Side-chain changes in a nanobody against a peptidylprolyl isomerase

The target was a peptidylprolyl isomerase from a Pseudobdellovibrionaceae bacterium, possibly one domain of a longer protein. Enzymes of this class speed the cis-trans interconversion of peptide bonds preceding proline.

Target sequence: MNQPFKVFHILVKHEYEAQDVIKKIHEGMSFTQAAIKFSTCSSARDGGALGSYKPGRFVETFDEAVTVMPMDTISPPIRTQFGFHIILKK

Starting nanobody: QVQLQESGGGLVQPGGSLRLSCAASGDTLLLLGYGWYRQSPGKQRELVATISNHGSTKHVYSVKGRFTISRENAKNAWYLQMNSLKPEDTGVYYCHAESLLAVSSWGQGTQVTVSS

The predicted pose of the binder on its target:
């Protein structure tokens, strides 16, 4: 974990919505476009940007997903108390 | 860091209404949950109402039908409309915000007094 990286996400209410968004990204929609169009988080305006990763910054469930995923990939739907997240690590 | 500021408290007679406002500043793009809590004299701070970034609301039973939480997405602000106020509603009201950050944020509180 010595490389700095930035975290992005798309938040939707239901898992099926997250699966639909993942499908659209795999079909060619950019993560930024998907965040603007589908995310219910205010970060949607900035393409889902959450800033730089730092240990302890994010709630446990989200942090665990981010730390295990590869760079430049999107996560499967990750559930938190806020809904379902699709995470991008850059 | 997120800073929260309440407004709209005051003195009101039973049966009256007040509207509380919470304004957020700072890292507001990370906020995902929004709430109001209150602390009555001699009691612990308790939840009053919450609203999610998806628009889902919850109200504690004692205020259901009288209080309505709402949120303005574009303004980083949320509100508590308090109708049919009772002396039992007297207390300090705090806004609260939750986010993906490991810490949450509280306002400083605004006094609501319901008295004849």
């Amino acid at each position: 974990m010595n490389q700095p990286f930035k975290v992005f996400h798309i938040l939707v209410k239901h898992e099926y919505e997250a699966q639909d968004v993942i499908k659209k990204i795999h079909e060619g929609m950019s993560f930024t476009q998907a965040a603007i169009k589908f995310s219910t988080c205010s970060s949607a305006r900035d393409g889902g940007a959450l800033g730089s990763y730092k240990p302890g910054r994010f709630v446990e469930t989200f942090d665990e997903a981010v730390t295990v995923m590869p760079m430049d990939t999107i996560s499967p739907p990750i559930r938190t108390q806020f809904g379902f997240h699709i995470i991008l690590k850059k | 860091q997120v800073q929260l500021q309440e407004s709209g408290g005051g003195l009101v007679q039973p049966g009256g209404s007040l509207r509380l406002s919470c304004a957020a500043s700072g890292d507001t793009l990370l906020l995902l949950g929004y709430g109001w809590y209150r602390q009555s004299p001699g009691k612990q701070r308790e939840l009053v109402a919450t609203i999610s970034n998806h628009g889902s609301t919850k109200h504690v039973y004692s205020v259901k039908g009288r209080f309505t939480i709402s949120r303005e997405n574009a303004k980083n602000a949320w509100y508590l409309q308090m109708n049919s106020l009772k002396p039992e509603d007297t207390g300090v009201y705090y806004c609260h915000a939750e986010s993906l950050l490991a810490v949450s944020s509280w306002g400083q509180g605004t006094q609501v007094t319901v008295s004849s």

The site combined a hydrophobic patch (target L11, L50, F58, F62 and F82) with polar neighbours such as K13, T40, S42, S43 and R57. The nanobody, numbered sequentially along its chain, met it with all three CDR loops. Every structure and binding effect described here was computed, not measured.

The first variant, L29F + A102R, had higher predicted affinity than the start. In CDR1, L29 had rested on target S42 and S43, with a backbone hydrogen bond to S43. F29 lost that bond and touched S43 and L50, while binder L30 lost contact with L50. In CDR3, R102 kept alanine's backbone bond to target R57, lay against G56 and added hydrogen bonds to the backbone of G56 and F58. Arginine suits exposed backbone because it is long and rich in donors, though either swap could have supplied the gain. This became the running best.

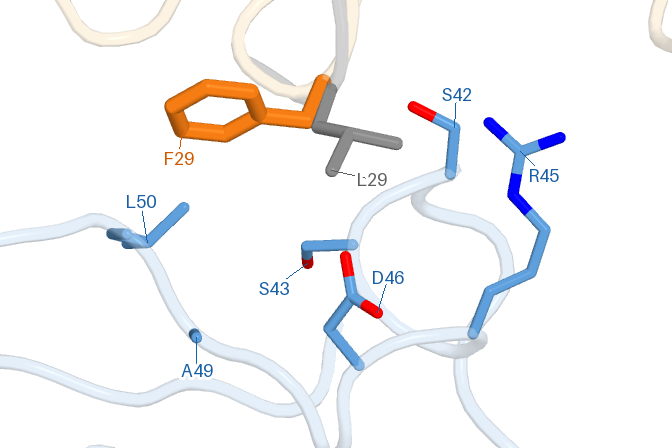
L29F near target S42, S43 and L50, with the old side chain gray, the new one orange and target residues blue. Dashes in these pictures mark polar contacts in a single prediction; some don't hold up in repeat predictions, and the text doesn't count them.

With E98W + R102Y, the modelled interaction got much weaker, and the nanobody could not be placed reliably. Binder E98, in CDR3, had hydrogen-bonded to target Q81 and touched F82, while R102 had held the backbone from G56 to F58. Bulky aromatics may have been unable to replace these polar contacts, but their separate effects were unresolved.

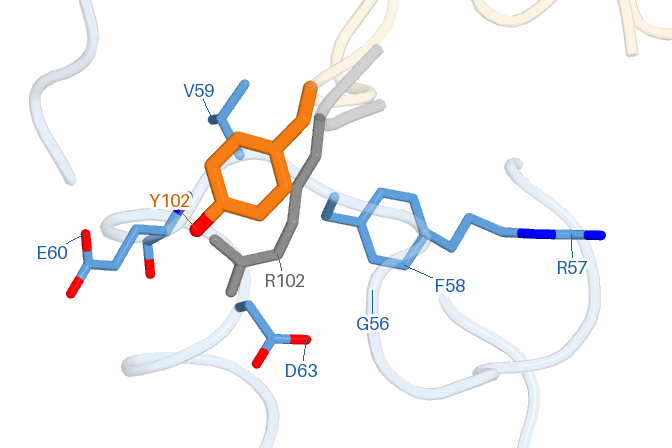
R102Y beside target G56, R57 and F58.

G33D + L101M also gave far lower predicted affinity, with no dependable binding mode. Binder G33, in CDR1, had only grazed target F82, and L101, in CDR3, had lain against R57 and F58. Methionine is a mild replacement for leucine, whereas aspartate adds bulk and charge near an aromatic ring. That makes G33D the likelier culprit, although it was never tested alone.

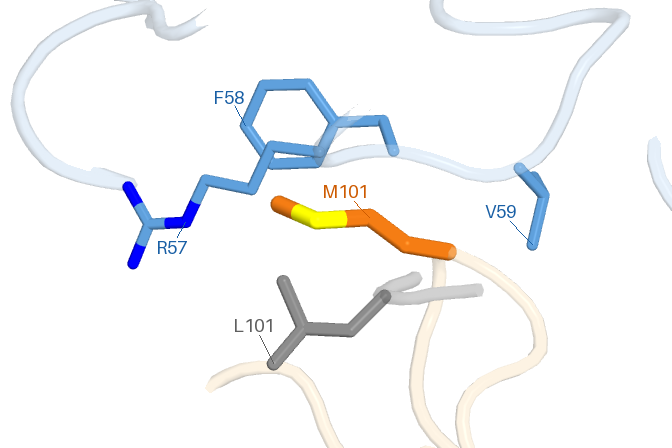
L101M near target R57, F58 and V59, with the variant laid onto the earlier design's pose.

L101I left predicted affinity essentially unchanged. Isoleucine covered target R57 and F58 just as leucine had, and binder L100 picked up a contact with F58. The position apparently accepted a different hydrophobic shape without profiting from it, so the running best kept L101.

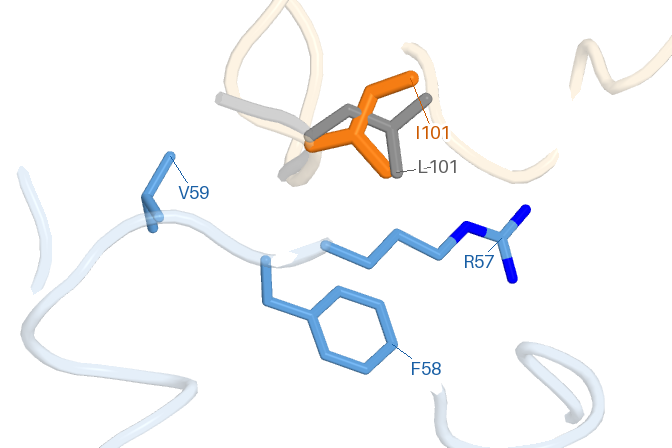
L101I against target R57 and F58.

L100F sharply weakened the modelled interaction, leaving the complex without a trustworthy arrangement. Binder L100 had sat among target L50, F62, F82 and H85, its backbone hydrogen-bonded to that of V59. Phenylalanine is hydrophobic too, so the likely problem was fit: a broad, rigid ring may not enter a pocket that accommodates leucine.

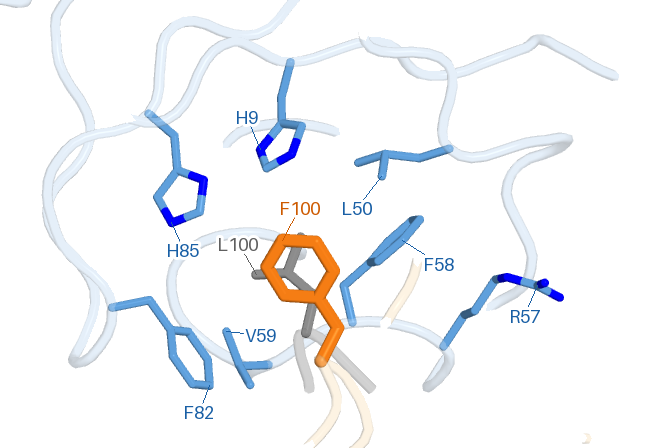
L100F among target H9, L50, F58, V59, F82 and H85.

Predicted affinity was much lower for L30N + L100V as well, and no convincing complex emerged. Binder L30, in CDR1, had been only lightly in touch with target L50 and R57. Valine is shorter than leucine and branches nearer the backbone, so it may have underfilled the pocket around position 100. The polar swap at position 30 could also have contributed.

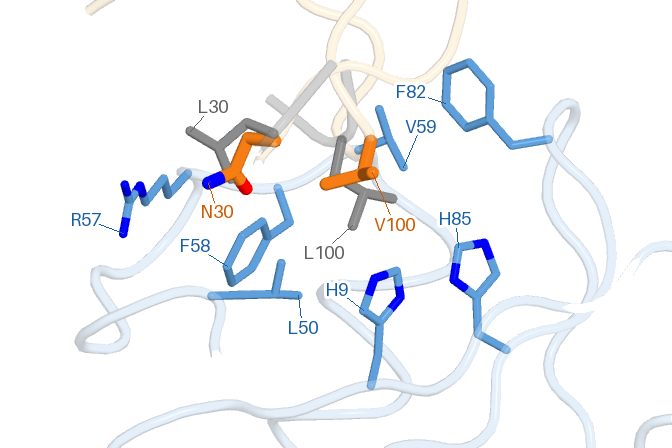
L30N + L100V laid onto the earlier design's pose, near target L50, R57, V59 and F82.

For F29I + E98D, the modelled interaction was about as strong as in the running best. I29 rested on target S42 and S43 rather than S43 and L50, and binder L30 regained L50. The shorter D98 still touched target F82 but lacked the hydrogen bond to Q81. Unless the swaps offset each other, neither the ring nor that bond was essential. Neither swap was carried forward.

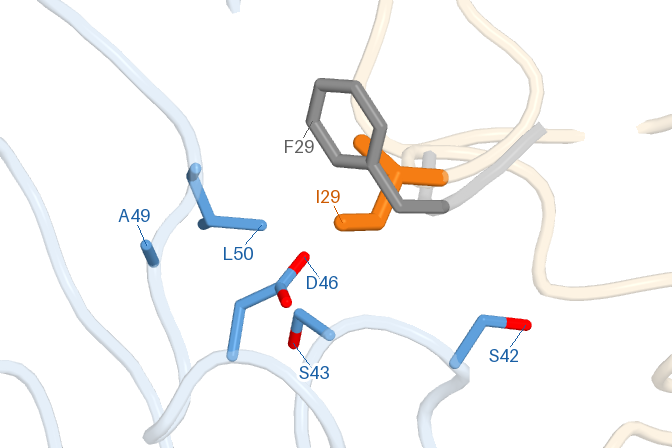
F29I beside target S42, S43 and L50.

R102G made predicted affinity far lower, and the nanobody's position became uncertain. Removing the arginine side chain took away its means of gripping the target around G56 and F58. Yet the starting design had formed an interface with alanine here, so lost side-chain contacts may not be the whole explanation. Glycine's flexibility may also have loosened the backbone pairing with target R57.

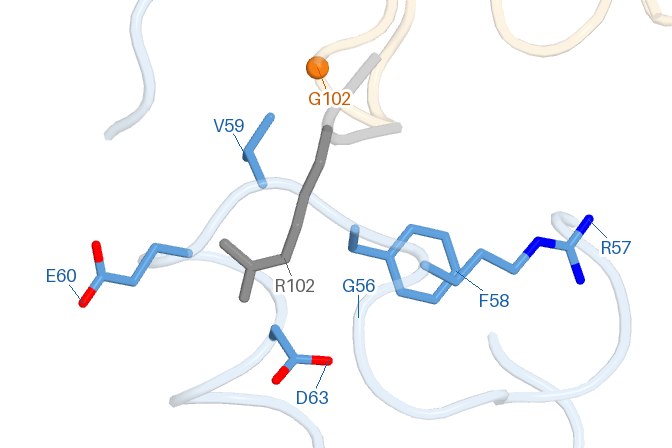
R102G beside target G56, R57 and F58.

L101E strengthened the modelled interaction. Glutamate kept leucine's contacts with target R57 and F58 and added a salt bridge to R57. Nearby, binder L100 and R102 both gained nonpolar contact with target F58, while L100 lost H85. Since isoleucine had made no real difference, the charge pair was the most plausible source of the gain: glutamate's methylenes can lie along a surface while its tip meets the arginine. E101 joined F29 and R102 in the running best.

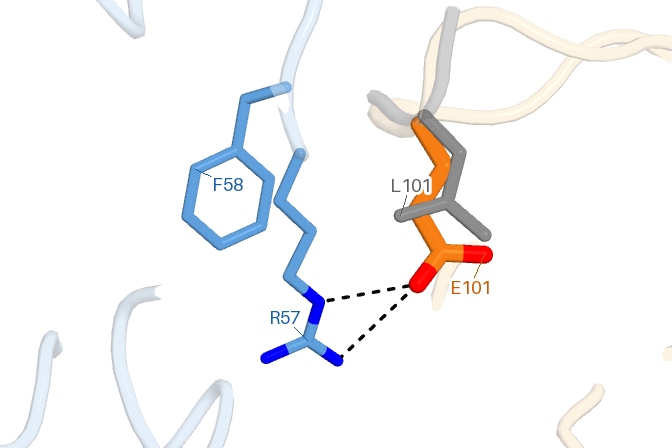
L101E with target R57 and F58.

The variant L30D + L100K had much lower predicted affinity and no settled placement on the target. In the running best, binder L30 touched target L50, and L100 was surrounded by L50, F58, F62 and F82. Both swaps put charge against hydrophobic surface, where shedding water is costly. Either could have been enough.

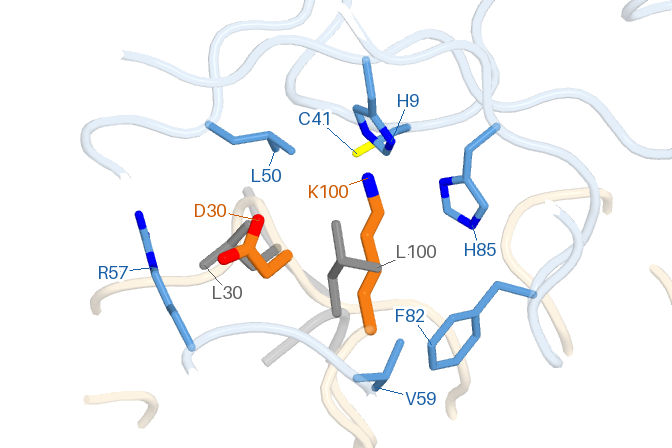
L30D + L100K laid onto the earlier design's pose, near target L50, R57, V59 and F82.

F29N made no appreciable difference to predicted affinity. In this background, F29 touched target L50 and hydrogen-bonded through its backbone to S42. Asparagine instead leaned on S42 and formed hydrogen bonds with R45 and D46. Position 29 seemed to lie at a rim where polar and nonpolar contacts were roughly interchangeable, and F29 stayed.

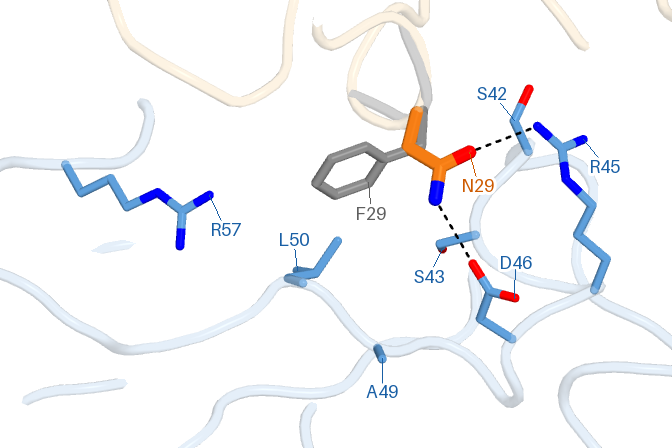
F29N near target S42, R45, D46 and L50.

The modelled interaction got far weaker with L32W, for which no reliable complex was found. Binder L32, in CDR1, had nestled against target L11, C41 and F82. Tryptophan's double ring was probably too large for that space. As at position 100, a bigger hydrophobic side chain was no substitute for leucine.

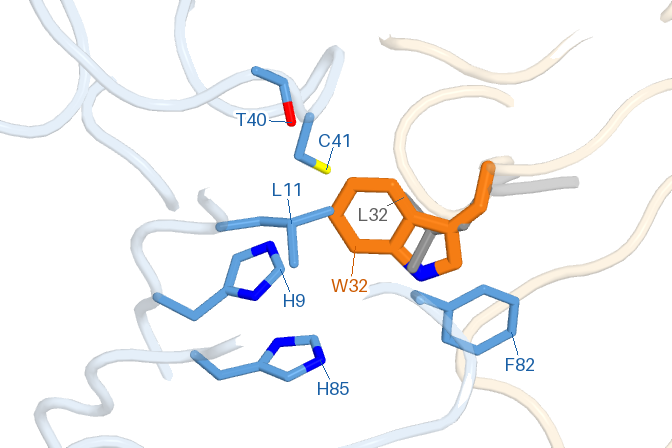
L32W among target L11, C41 and F82.

L100Y + R102W brought a large drop in predicted affinity and left the binding geometry unresolved. Tyrosine put a ring, now with a hydroxyl, where leucine had fitted among target L50, F58, F62 and F82. Tryptophan replaced the arginine that had bonded to the backbone of target G56 and F58. The result echoed the single swaps at both positions, without showing which mattered more.

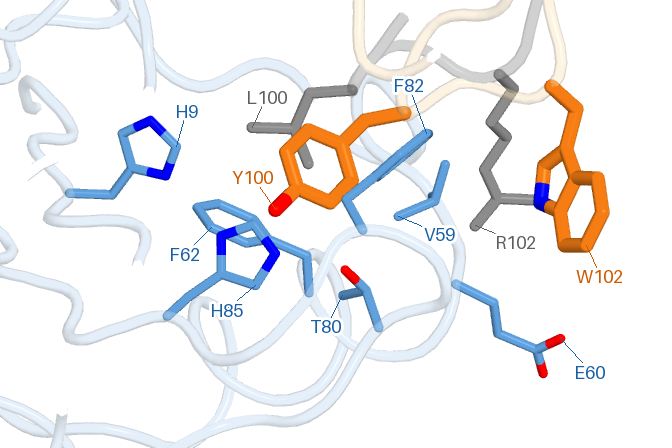
L100Y + R102W laid onto the earlier design's pose, near target V59, E60, F62 and F82.

Predicted affinity was higher with N53S + V103S. In CDR2, N53 had hydrogen-bonded to both the backbone and side chain of target T40. The smaller serine kept a hydrogen bond to T40 and sat closely against it. Position 103, in CDR3, made no lasting contact with the target as either valine or serine. These contacts did not clearly explain the gain, and both swaps entered the running best.

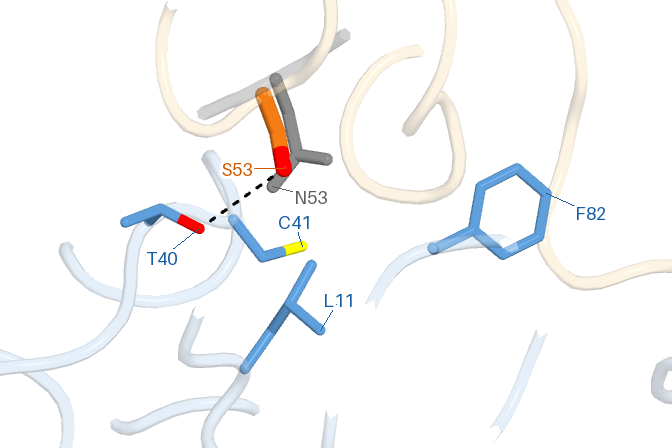
N53S near target L11, T40 and C41.

F29R + S56P left the modelled interaction much weaker. R29 gave up phenylalanine's contacts with target S43 and L50 for hydrogen bonds involving S42 and the backbone of A49, while binder L30 took up L50. In CDR2, proline lost the hydrogen bond from S56 to target K13. Binder S53 and E98 also lost their bonds to target T40 and Q81. Given the earlier tolerance at position 29, proline may have distorted CDR2, though arginine's charge near target R45 and R57 could also have hurt.

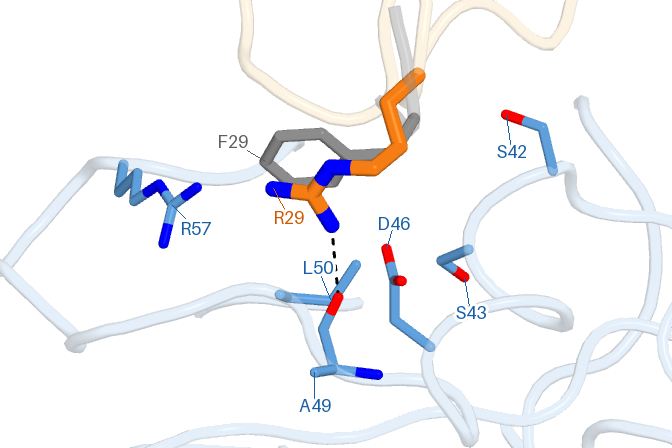
F29R near target S42, S43, A49 and L50.

S52L + H54D, both in CDR2, raised predicted affinity. S52 had made no persistent target contact, whereas leucine reached F82. H54 had touched target L11, V12, K13 and T40 and hydrogen-bonded to T40 and the backbone of F82. Aspartate kept only the contacts with K13 and T40. Elsewhere, target L50 passed from binder F29 to L30, E98 lost its bond to target Q81, and R102 lost contact with target V59. Extra burial of F82, or a negative charge near K13, may have outweighed these losses, although no salt bridge was seen. Both swaps were kept.

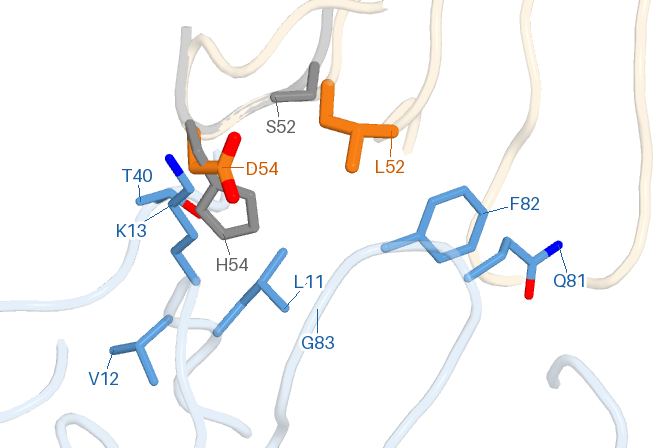
S52L + H54D near target L11, K13, T40 and F82.

That variant was the overall best, carrying L29F + S52L + N53S + H54D + L101E + A102R + V103S. Its interface was modelled with confidence, and its predicted affinity was far higher than that of the start.

Final nanobody: QVQLQESGGGLVQPGGSLRLSCAASGDTFLLLGYGWYRQSPGKQRELVATILSDGSTKHVYSVKGRFTISRENAKNAWYLQMNSLKPEDTGVYYCHAESLERSSSWGQGTQVTVSS

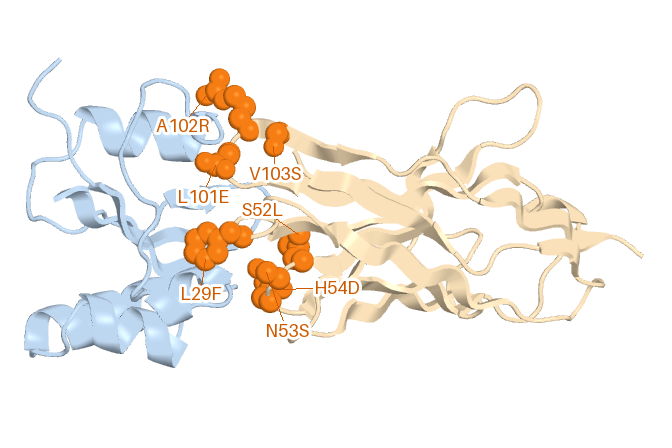
The whole final complex, with the target pale blue, the binder pale orange and side chains that differ from the start as orange spheres.

For this target, the predictions favor a closely fitted aliphatic core. Binder L100 sat among target L50, F58, F62 and F82 while pairing with the V59 backbone, and binder L32 met L11, C41 and F82. Binder L30 covered target L50, and L52 added to the cover of F82.

Around that core, they favor matched polar groups: glutamate at binder position 101 for target R57, and arginine at 102 for the backbone around F58. Serine at 53 beside target T40 and aspartate at 54 beside K13 are supported only as parts of paired swaps. Position 29 accepted several uncharged side chains, and 98 appeared to accept either acid.

The predictions argue most directly against aromatic rings at binder positions 32 and 100 and glycine at 102. Smaller or charged residues at 100, polar residues at 30, aromatics at 98 or 102, aspartate at 33, methionine at 101, arginine at 29 and proline at 56 also call for caution, though each was tried only alongside another swap.